The target was a DUF5071 domain-containing protein from Bacteroidota.

Target sequence: MQPQLPKHKGDLEAIADLKNYSYEQVKPIVPELLTWLQDLNWPVAGPIALYLQSIAKHITDDIIAILRGQDEVWKYWLVLVFGTNATAPIDPKLLAEFKRIATQPTKAEIAEETQELALEVIKKTKT

Starting nanobody (VHH), numbered sequentially along the chain: QVQLQESGGGLVQPGGSLRLSCAASGTISNFSYMGWYRQAPGKERELVASIFWDESTFYAESVEGRFTISRDNVKNTLYLQMNSLKPEDTAMYYCRDYVSRSWGQGTQVTVSS

Backbone model:
């Protein structure tokens, strides 16, 4: 069976089995799966976020690329999902990016409240 | 879009217990990440506890083992059970829904000897 992408924001049926796939099975569609995290108010975003957390160590570079990009709302959601509510130890490269946001935020990162989330990541992670 | 209202604060002796509630109303998504924050006078607001939509939880080290966060998805209510309260727990407690980015108005907890 092949993993499917949602056809729209509410397409829960398309992703009902997503949690059963390995990273190797979803690898080609990871960038597209991450686009569904641009607004966590979307019905499909929660289940997709939960799945992507389970493979976070494999997709660190994909996450960092978005954190360094221009979509400030998307950055907020990724810090929330992969930082503040991370379910496993955070990759050192990703943690360094969260630390940069926490201590040297851009004006946009402050305005979007992304710095506030990154500060929570620092408090959550010991040393 | 989402409105949050805290309740359950009050005055309590050290070692006592309180249970805070946060009622959520308005457009509530299938997904929520909620938390409790507190702010003591002259201090920065700090995260106390959070709960994710898969029911996983996080606790600040200062409250771990004493506080329990929980949620009733039927009532759309977030709870904070606070046991073994200390004077250091005195603060205004705020509820937050990260998805809607809403804050509650706060409820005061005062622990005094």

Every structure and effect described here was computed by a prediction model, and none was measured.

Trial 1 made the mutation R96S in the nanobody's CDR3. The starting design could not be placed reliably on the target, so R96 had no known partners. Our model suggested that R96S hindered recognition of the target. The variant could not be placed either, leaving no contacts to explain the cost of losing this long, positive side chain. R96 was retained.

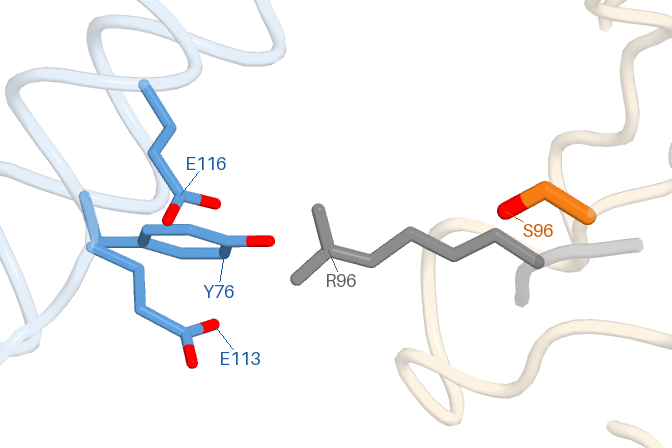
R96S with target Y76, E113 and E116, showing the old side chain in gray, the new one in orange and target residues in blue. The close-ups each come from a single predicted structure, whose polar contacts are dashed; the text goes by what most predictions agree on, which may be fewer bonds.

Trial 2 combined F31T in CDR1 with Y98R in CDR3, replacing two aromatic residues whose contacts were likewise unknown. The variant was predicted to perform better than the starting design and became the parent sequence. It adopted a defined binding mode, with T31 against target G46 and L50. R98 formed salt bridges with target E116 and E120 and a backbone hydrogen bond to Y76. A positive charge plausibly suited this acidic helix, although neither mutation was tested alone.

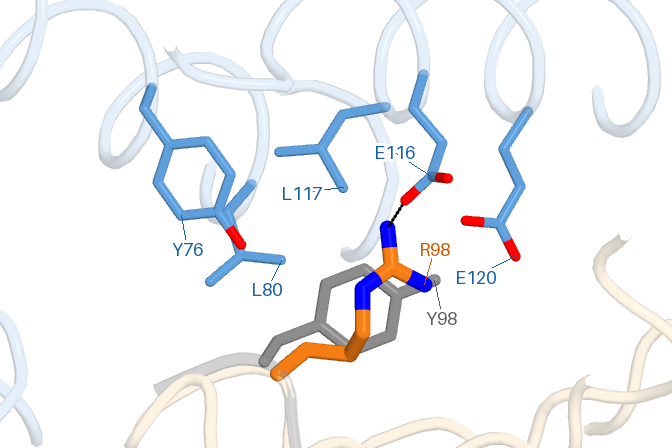
Y98R with target Y76, L80, E116, L117 and E120.

Trial 3 introduced Y33N in CDR1, where the tyrosine had rested on target L80 and hydrogen-bonded to E120. In this variant, predicted recognition was far better, and the mutation was carried forward. N33 kept the L80 contact and settled against target N85 with a hydrogen bond. Binder F52 gained contacts with N85 and E120, and R98 reached L80 while losing its salt bridge to E116. The smaller amide probably let the neighboring loops sit closer to the target.

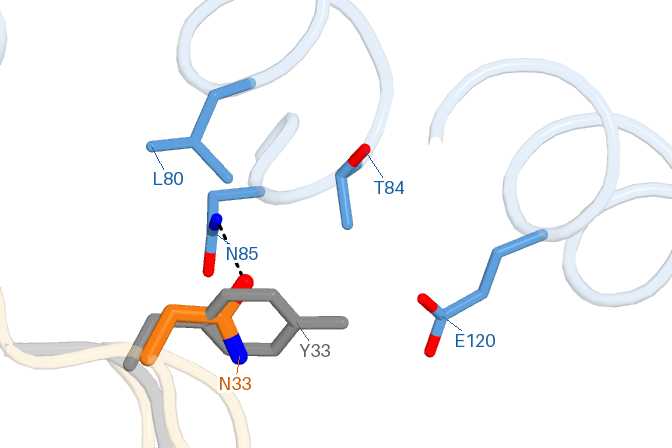
Y33N with target L80, T84, N85 and E120.

Trial 4 paired N33K with S50T in CDR2. Binder N33 had touched target L80 and hydrogen-bonded to N85, while S50 had hydrogen-bonded to E120. The model suggested that the pair severely hindered recognition, and both were discarded. The variant no longer had a reliable placement. Lysine may have been too long for the space at position 33, or threonine's extra methyl may have crowded E120, but the effects could not be separated.

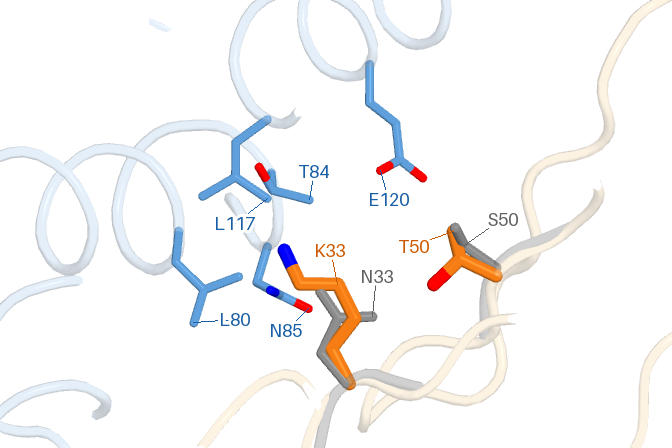
N33K and S50T, laid onto the parent's pose, with target L80, T84, N85, L117 and E120.

Trial 5 made S50P and F52W in CDR2. Besides the serine's bond to target E120, these mutations affected a phenyl ring lying against T84, N85, E120 and K124. The variant was predicted to perform far worse than the parent sequence and was dropped. P50, with no hydroxyl to offer, only grazed E120. W52 met T84 and K124 and hydrogen-bonded to E120, and binder D54 gained a salt bridge to K124. However, binder N33, W53 and R98 lost packing against N85, L40 and L80, respectively, suggesting that one or both mutations had disturbed the wider fit.

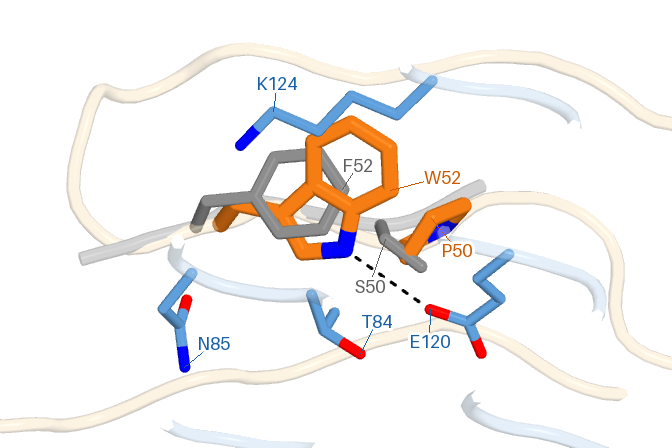
F52W and S50P with target T84, N85, E120 and K124.

Trial 6 tested R101Y in CDR3. The arginine had lain against target Y76 and W77 and held E112 through both a salt bridge and a hydrogen bond to its backbone. In the R101Y variant, computed recognition was far poorer, so R101 stayed. The model could not settle on a binding mode. Tyrosine could in principle stack with the target's rings, but it lacked the charged group that had probably anchored the loop to E112.

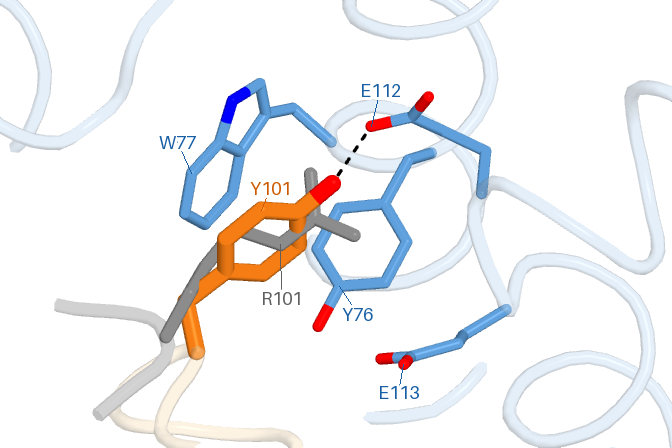
R101Y with target Y76, W77, E112 and E113.

Trial 7 replaced the binder serine that hydrogen-bonded to target E120, through S50H. Our model suggested that this strongly hindered recognition, and it was not kept. H50 made no consistent contact with the target. Binder N33 lost its packing against N85, and F52 drew away from N85 and E120. The imidazole was probably too bulky for a site where a small hydroxyl had fitted.

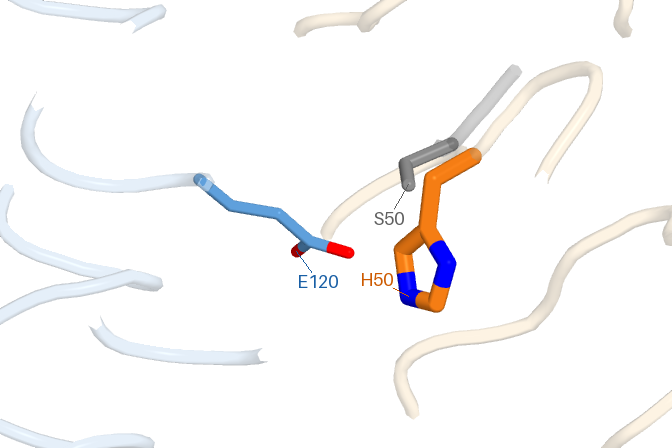
S50H with target E120.

Trial 8 made F52M, removing the binder ring that touched target T84, N85, E120 and K124. The variant was predicted to perform on par with the parent sequence, which stayed unchanged. M52 retained only T84, while Y37 in the nanobody framework gained packing and a hydrogen bond with target E116. That gain may have offset the narrower coverage of the flexible methionine.

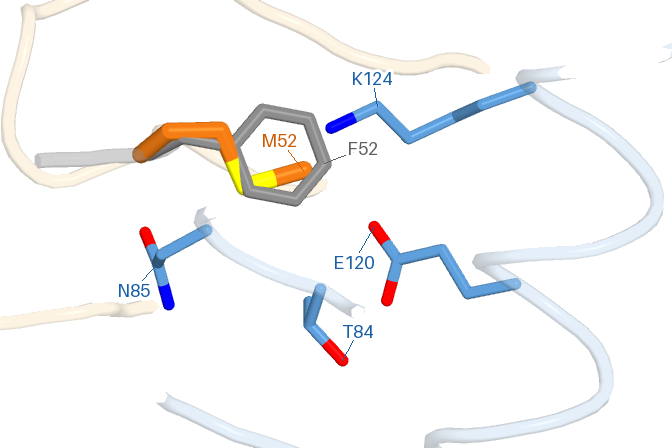
F52M with target T84, N85, E120 and K124.

Trial 9 introduced W53Q in CDR2. The tryptophan had covered target L40, A49, L50, Q53, V81 and N85, with a backbone hydrogen bond to N85. In the W53Q variant, predicted recognition was better, and it became the parent sequence. The new glutamine kept the backbone bond and added hydrogen bonds to target Q53 and N85. Binder T31 and N33 gained hydrogen bonds to N85 and T84, respectively, and N30 reached L50, although F52 left N85 and R98 left L80. Matching the target's amides with another amide apparently outweighed broad hydrophobic coverage.

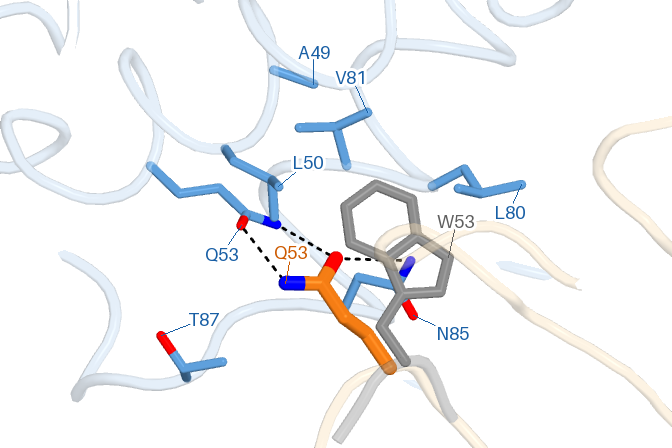
W53Q with target A49, L50, Q53, L80, V81, N85 and T87.

Trial 10 tested N30M in CDR1, where the asparagine had leaned on target L50. The model suggested that N30M had essentially no effect on recognition, so it was not adopted. M30 touched both P47 and L50. A nonpolar side chain was a reasonable match for these target residues, but the added contact brought no evident benefit in this background.

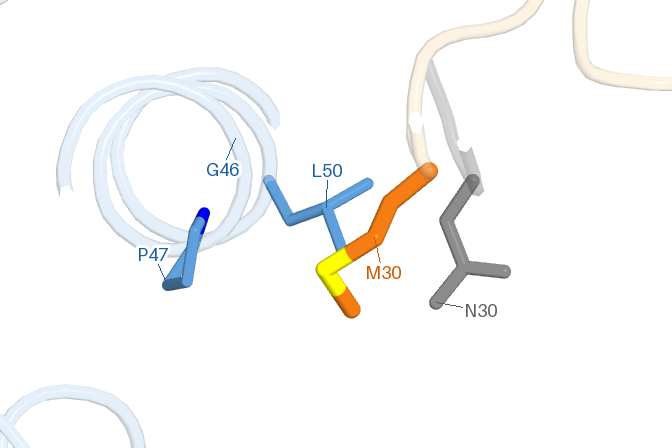
N30M with target G46, P47 and L50.

Trial 11 added hydroxyls to two CDR2 rings through F52Y and F58Y. F52 had contacted target T84, E120 and K124, and F58 had contacted E120 and K123. The variant was predicted to perform about as well as the parent sequence and did not replace it. Y52 preserved the phenylalanine's contacts and added a hydrogen bond to E120, while Y58 lay against K123 and K124 instead of E120. The rings apparently tolerated hydroxyls, with no net gain from the pair.

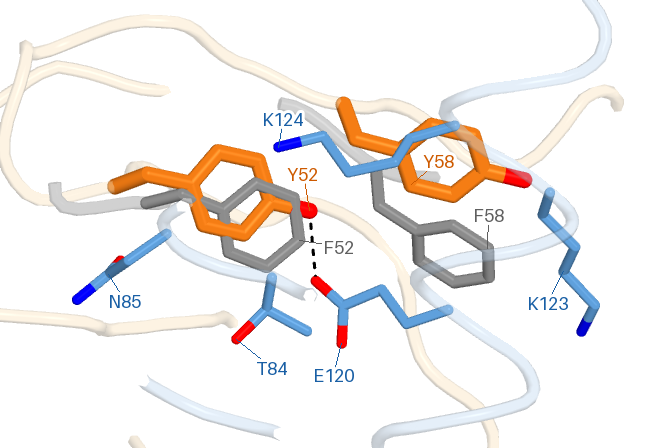
F52Y and F58Y with target T84, N85, E120, K123 and K124.

Trial 12 combined F52S with V99L in CDR3. Binder F52 had spanned target T84, E120 and K124, and V99 had touched L40 and made a backbone hydrogen bond to N41. In this variant, modelled recognition was far poorer, and neither mutation was kept. S52 offered only a hydrogen bond to K124, whereas L99 preserved the valine's contacts and added W77. Binder N33 lost its bond to T84, and framework L47 lost contact with E120. Removing the ring may have left a gap, though the leucine could also have been responsible.

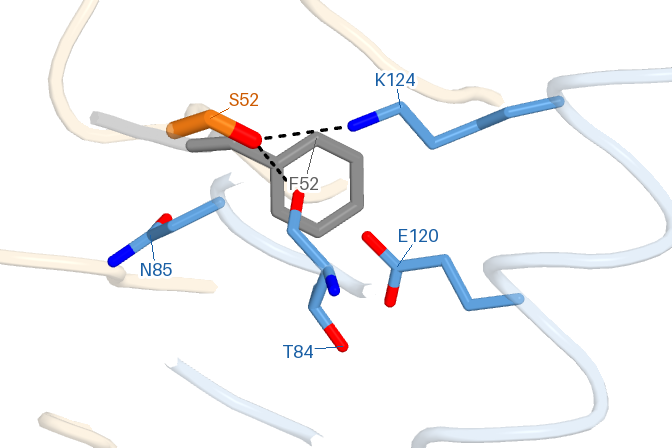
F52S with target T84, N85, E120 and K124.

Trial 13 paired V99L with Y59E in CDR2. The valine's partners had been target L40 and N41, and Y59 had made a backbone hydrogen bond to K123. Our model suggested that the pair greatly hindered recognition, and it was set aside. E59 had no lasting target contact, while L99 again added W77. Binder N30 lost L50, binder Q53 lost a hydrogen bond to N85, and D54 lost T87. Its presence in both weakened variants cast suspicion on L99, whose extra length might have shifted the nanobody, but V99L was never isolated.

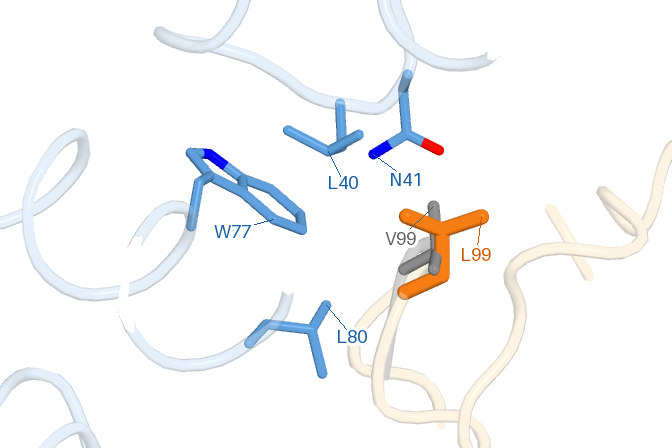
V99L with target L40, N41, W77 and L80.

Trial 14 made F58Y alone, at the binder ring resting on target E120 and K123. The variant was predicted to perform on par with the parent sequence, and F58 remained. Y58 touched the same residues and formed no new hydrogen bond. The ring itself seemed to provide the interaction.

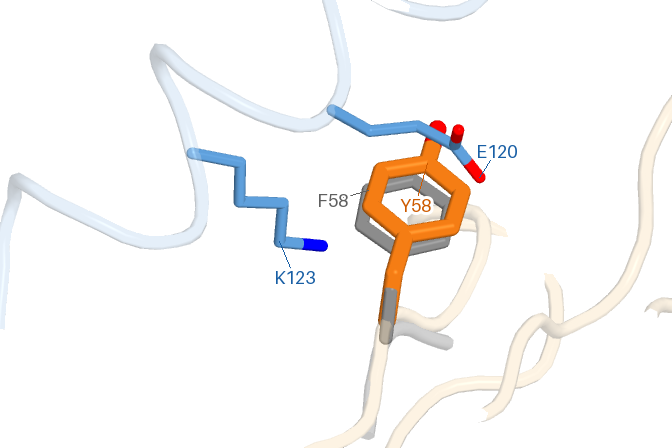
F58Y with target E120 and K123.

Trial 15 revisited F52M, now on a parent sequence carrying W53Q, in which F52 touched target T84, E120 and K124. In the F52M variant, predicted recognition was poorer, so the mutation was dropped. M52 reached T84 and K124 but missed E120, and the hydrogen bonds from binder N33 to T84 and from S56 to K124 disappeared. Given the neutral result in trial 8, the ring's value seemed to depend on its surroundings, perhaps because it supported bonds such as the one to T84 that had arrived with W53Q.

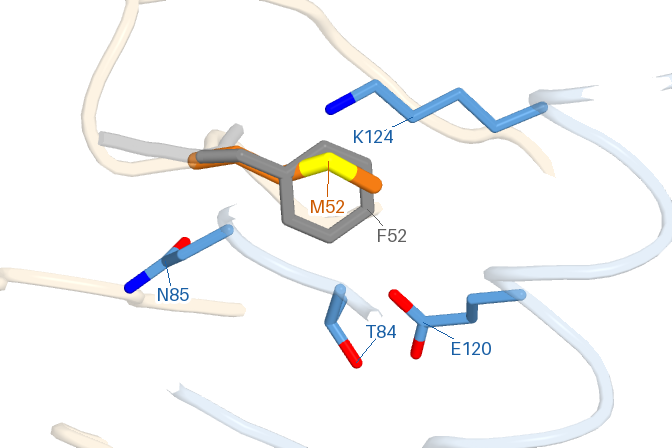
F52M with target T84, N85, E120 and K124.

Trial 16 introduced Q53G, removing the binder glutamine that hydrogen-bonded to target Q53 and N85. The model suggested that Q53G sharply hindered recognition, and the glutamine was retained. G53 hardly reached N85, and neighboring D54 lost contact with target T87. The benefit of W53Q had therefore probably involved the amide's bonds rather than just the removal of bulk. Glycine may also have made the loop too flexible.

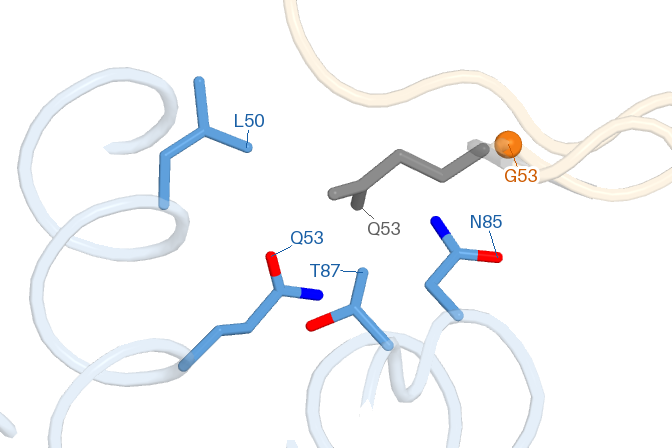
Q53G with target L50, Q53, N85 and T87.

Trial 17 brought together N30M and F52Y. Binder N30 had touched target L50, and F52 had touched T84, E120 and K124. The variant was predicted to perform better than the parent sequence, and both mutations were carried forward. M30 spread across G46, P47 and L50, and Y52 added a hydrogen bond to E120 while keeping the ring's contacts. Binder F58 gained K124, although T31 left L50 and S56 lost its bond to K124. Small gains in both loops may have added up, since N30M alone had been neutral, but F52Y was never tested by itself.

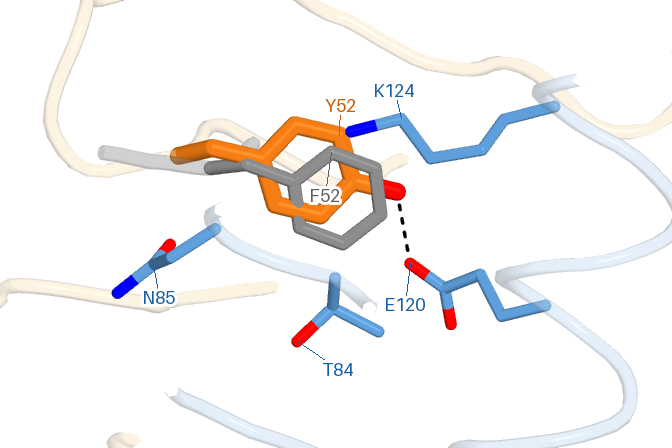
F52Y with target T84, N85, E120 and K124.

Trial 18 combined S56K in CDR2 with R101V in CDR3. S56 had only brushed target K124, whereas R101 had engaged Y76, W77 and E112. In this variant, computed recognition was far poorer, and the parent sequence was kept. No dependable binding mode remained. Losing the arginine was a likely cause, given the similar result with R101Y, though a lysine near target K124 could have added repulsion.

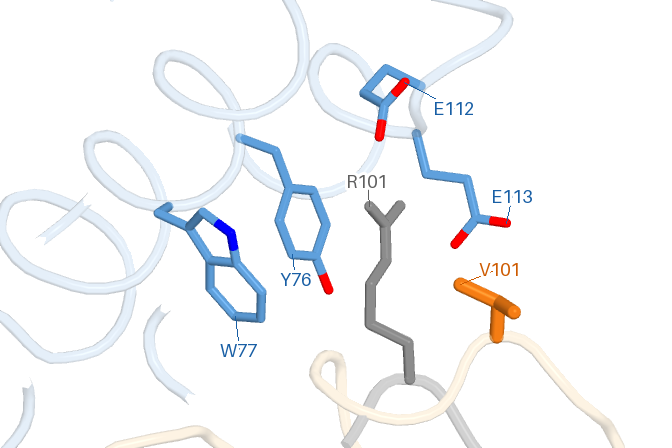
R101V, laid onto the parent's pose, with target Y76, W77, E112 and E113.

The best design overall came from trial 17 and carried N30M, F31T, Y33N, F52Y, W53Q and Y98R. It was predicted to recognize the target far better than the starting design, with a confidently modelled interface.

Final sequence: QVQLQESGGGLVQPGGSLRLSCAASGTISMTSNMGWYRQAPGKERELVASIYQDESTFYAESVEGRFTISRDNVKNTLYLQMNSLKPEDTAMYYCRDRVSRSWGQGTQVTVSS

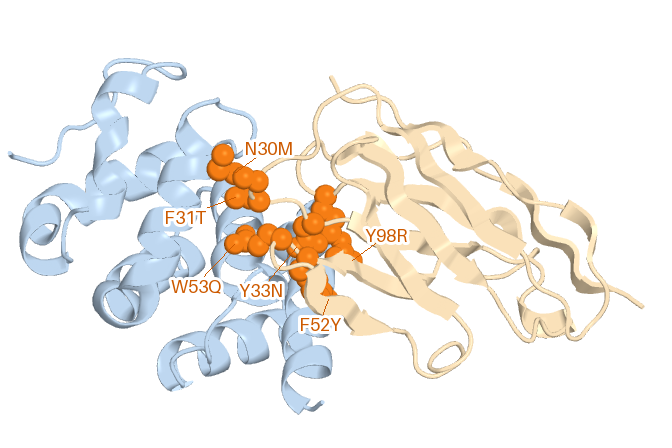
The final complex, with the target in pale blue, the binder in pale orange and side chains that differ from the start as orange spheres.

The predictions favored CDR3 arginines facing the target's glutamates. Binder R101 paired with E112 while lying against Y76 and W77, R98 paired with E120, and R96 paired with E113. They also favored amides around target N85, with asparagine at binder position 33 bonding to T84 and N85, and glutamine at 53 bonding to target Q53 and N85.

Near target E120, the model preferred a small serine at binder position 50 and an aromatic ring at 52, where tyrosine could add a hydrogen bond. Either phenylalanine or tyrosine served at 58, against K123. Methionine at 30 suited the target's G46, P47 and L50 patch, though it helped only in combination with F52Y.

The predictions argued against replacing R96 or R101, placing large aromatics at 33, 50 or 53, or reducing 53 to glycine. N33K, S50T, S50P, F52W, F52S, S56K, Y59E and V99L appeared only in unfavorable pairs, so they warranted caution without being individually ruled out.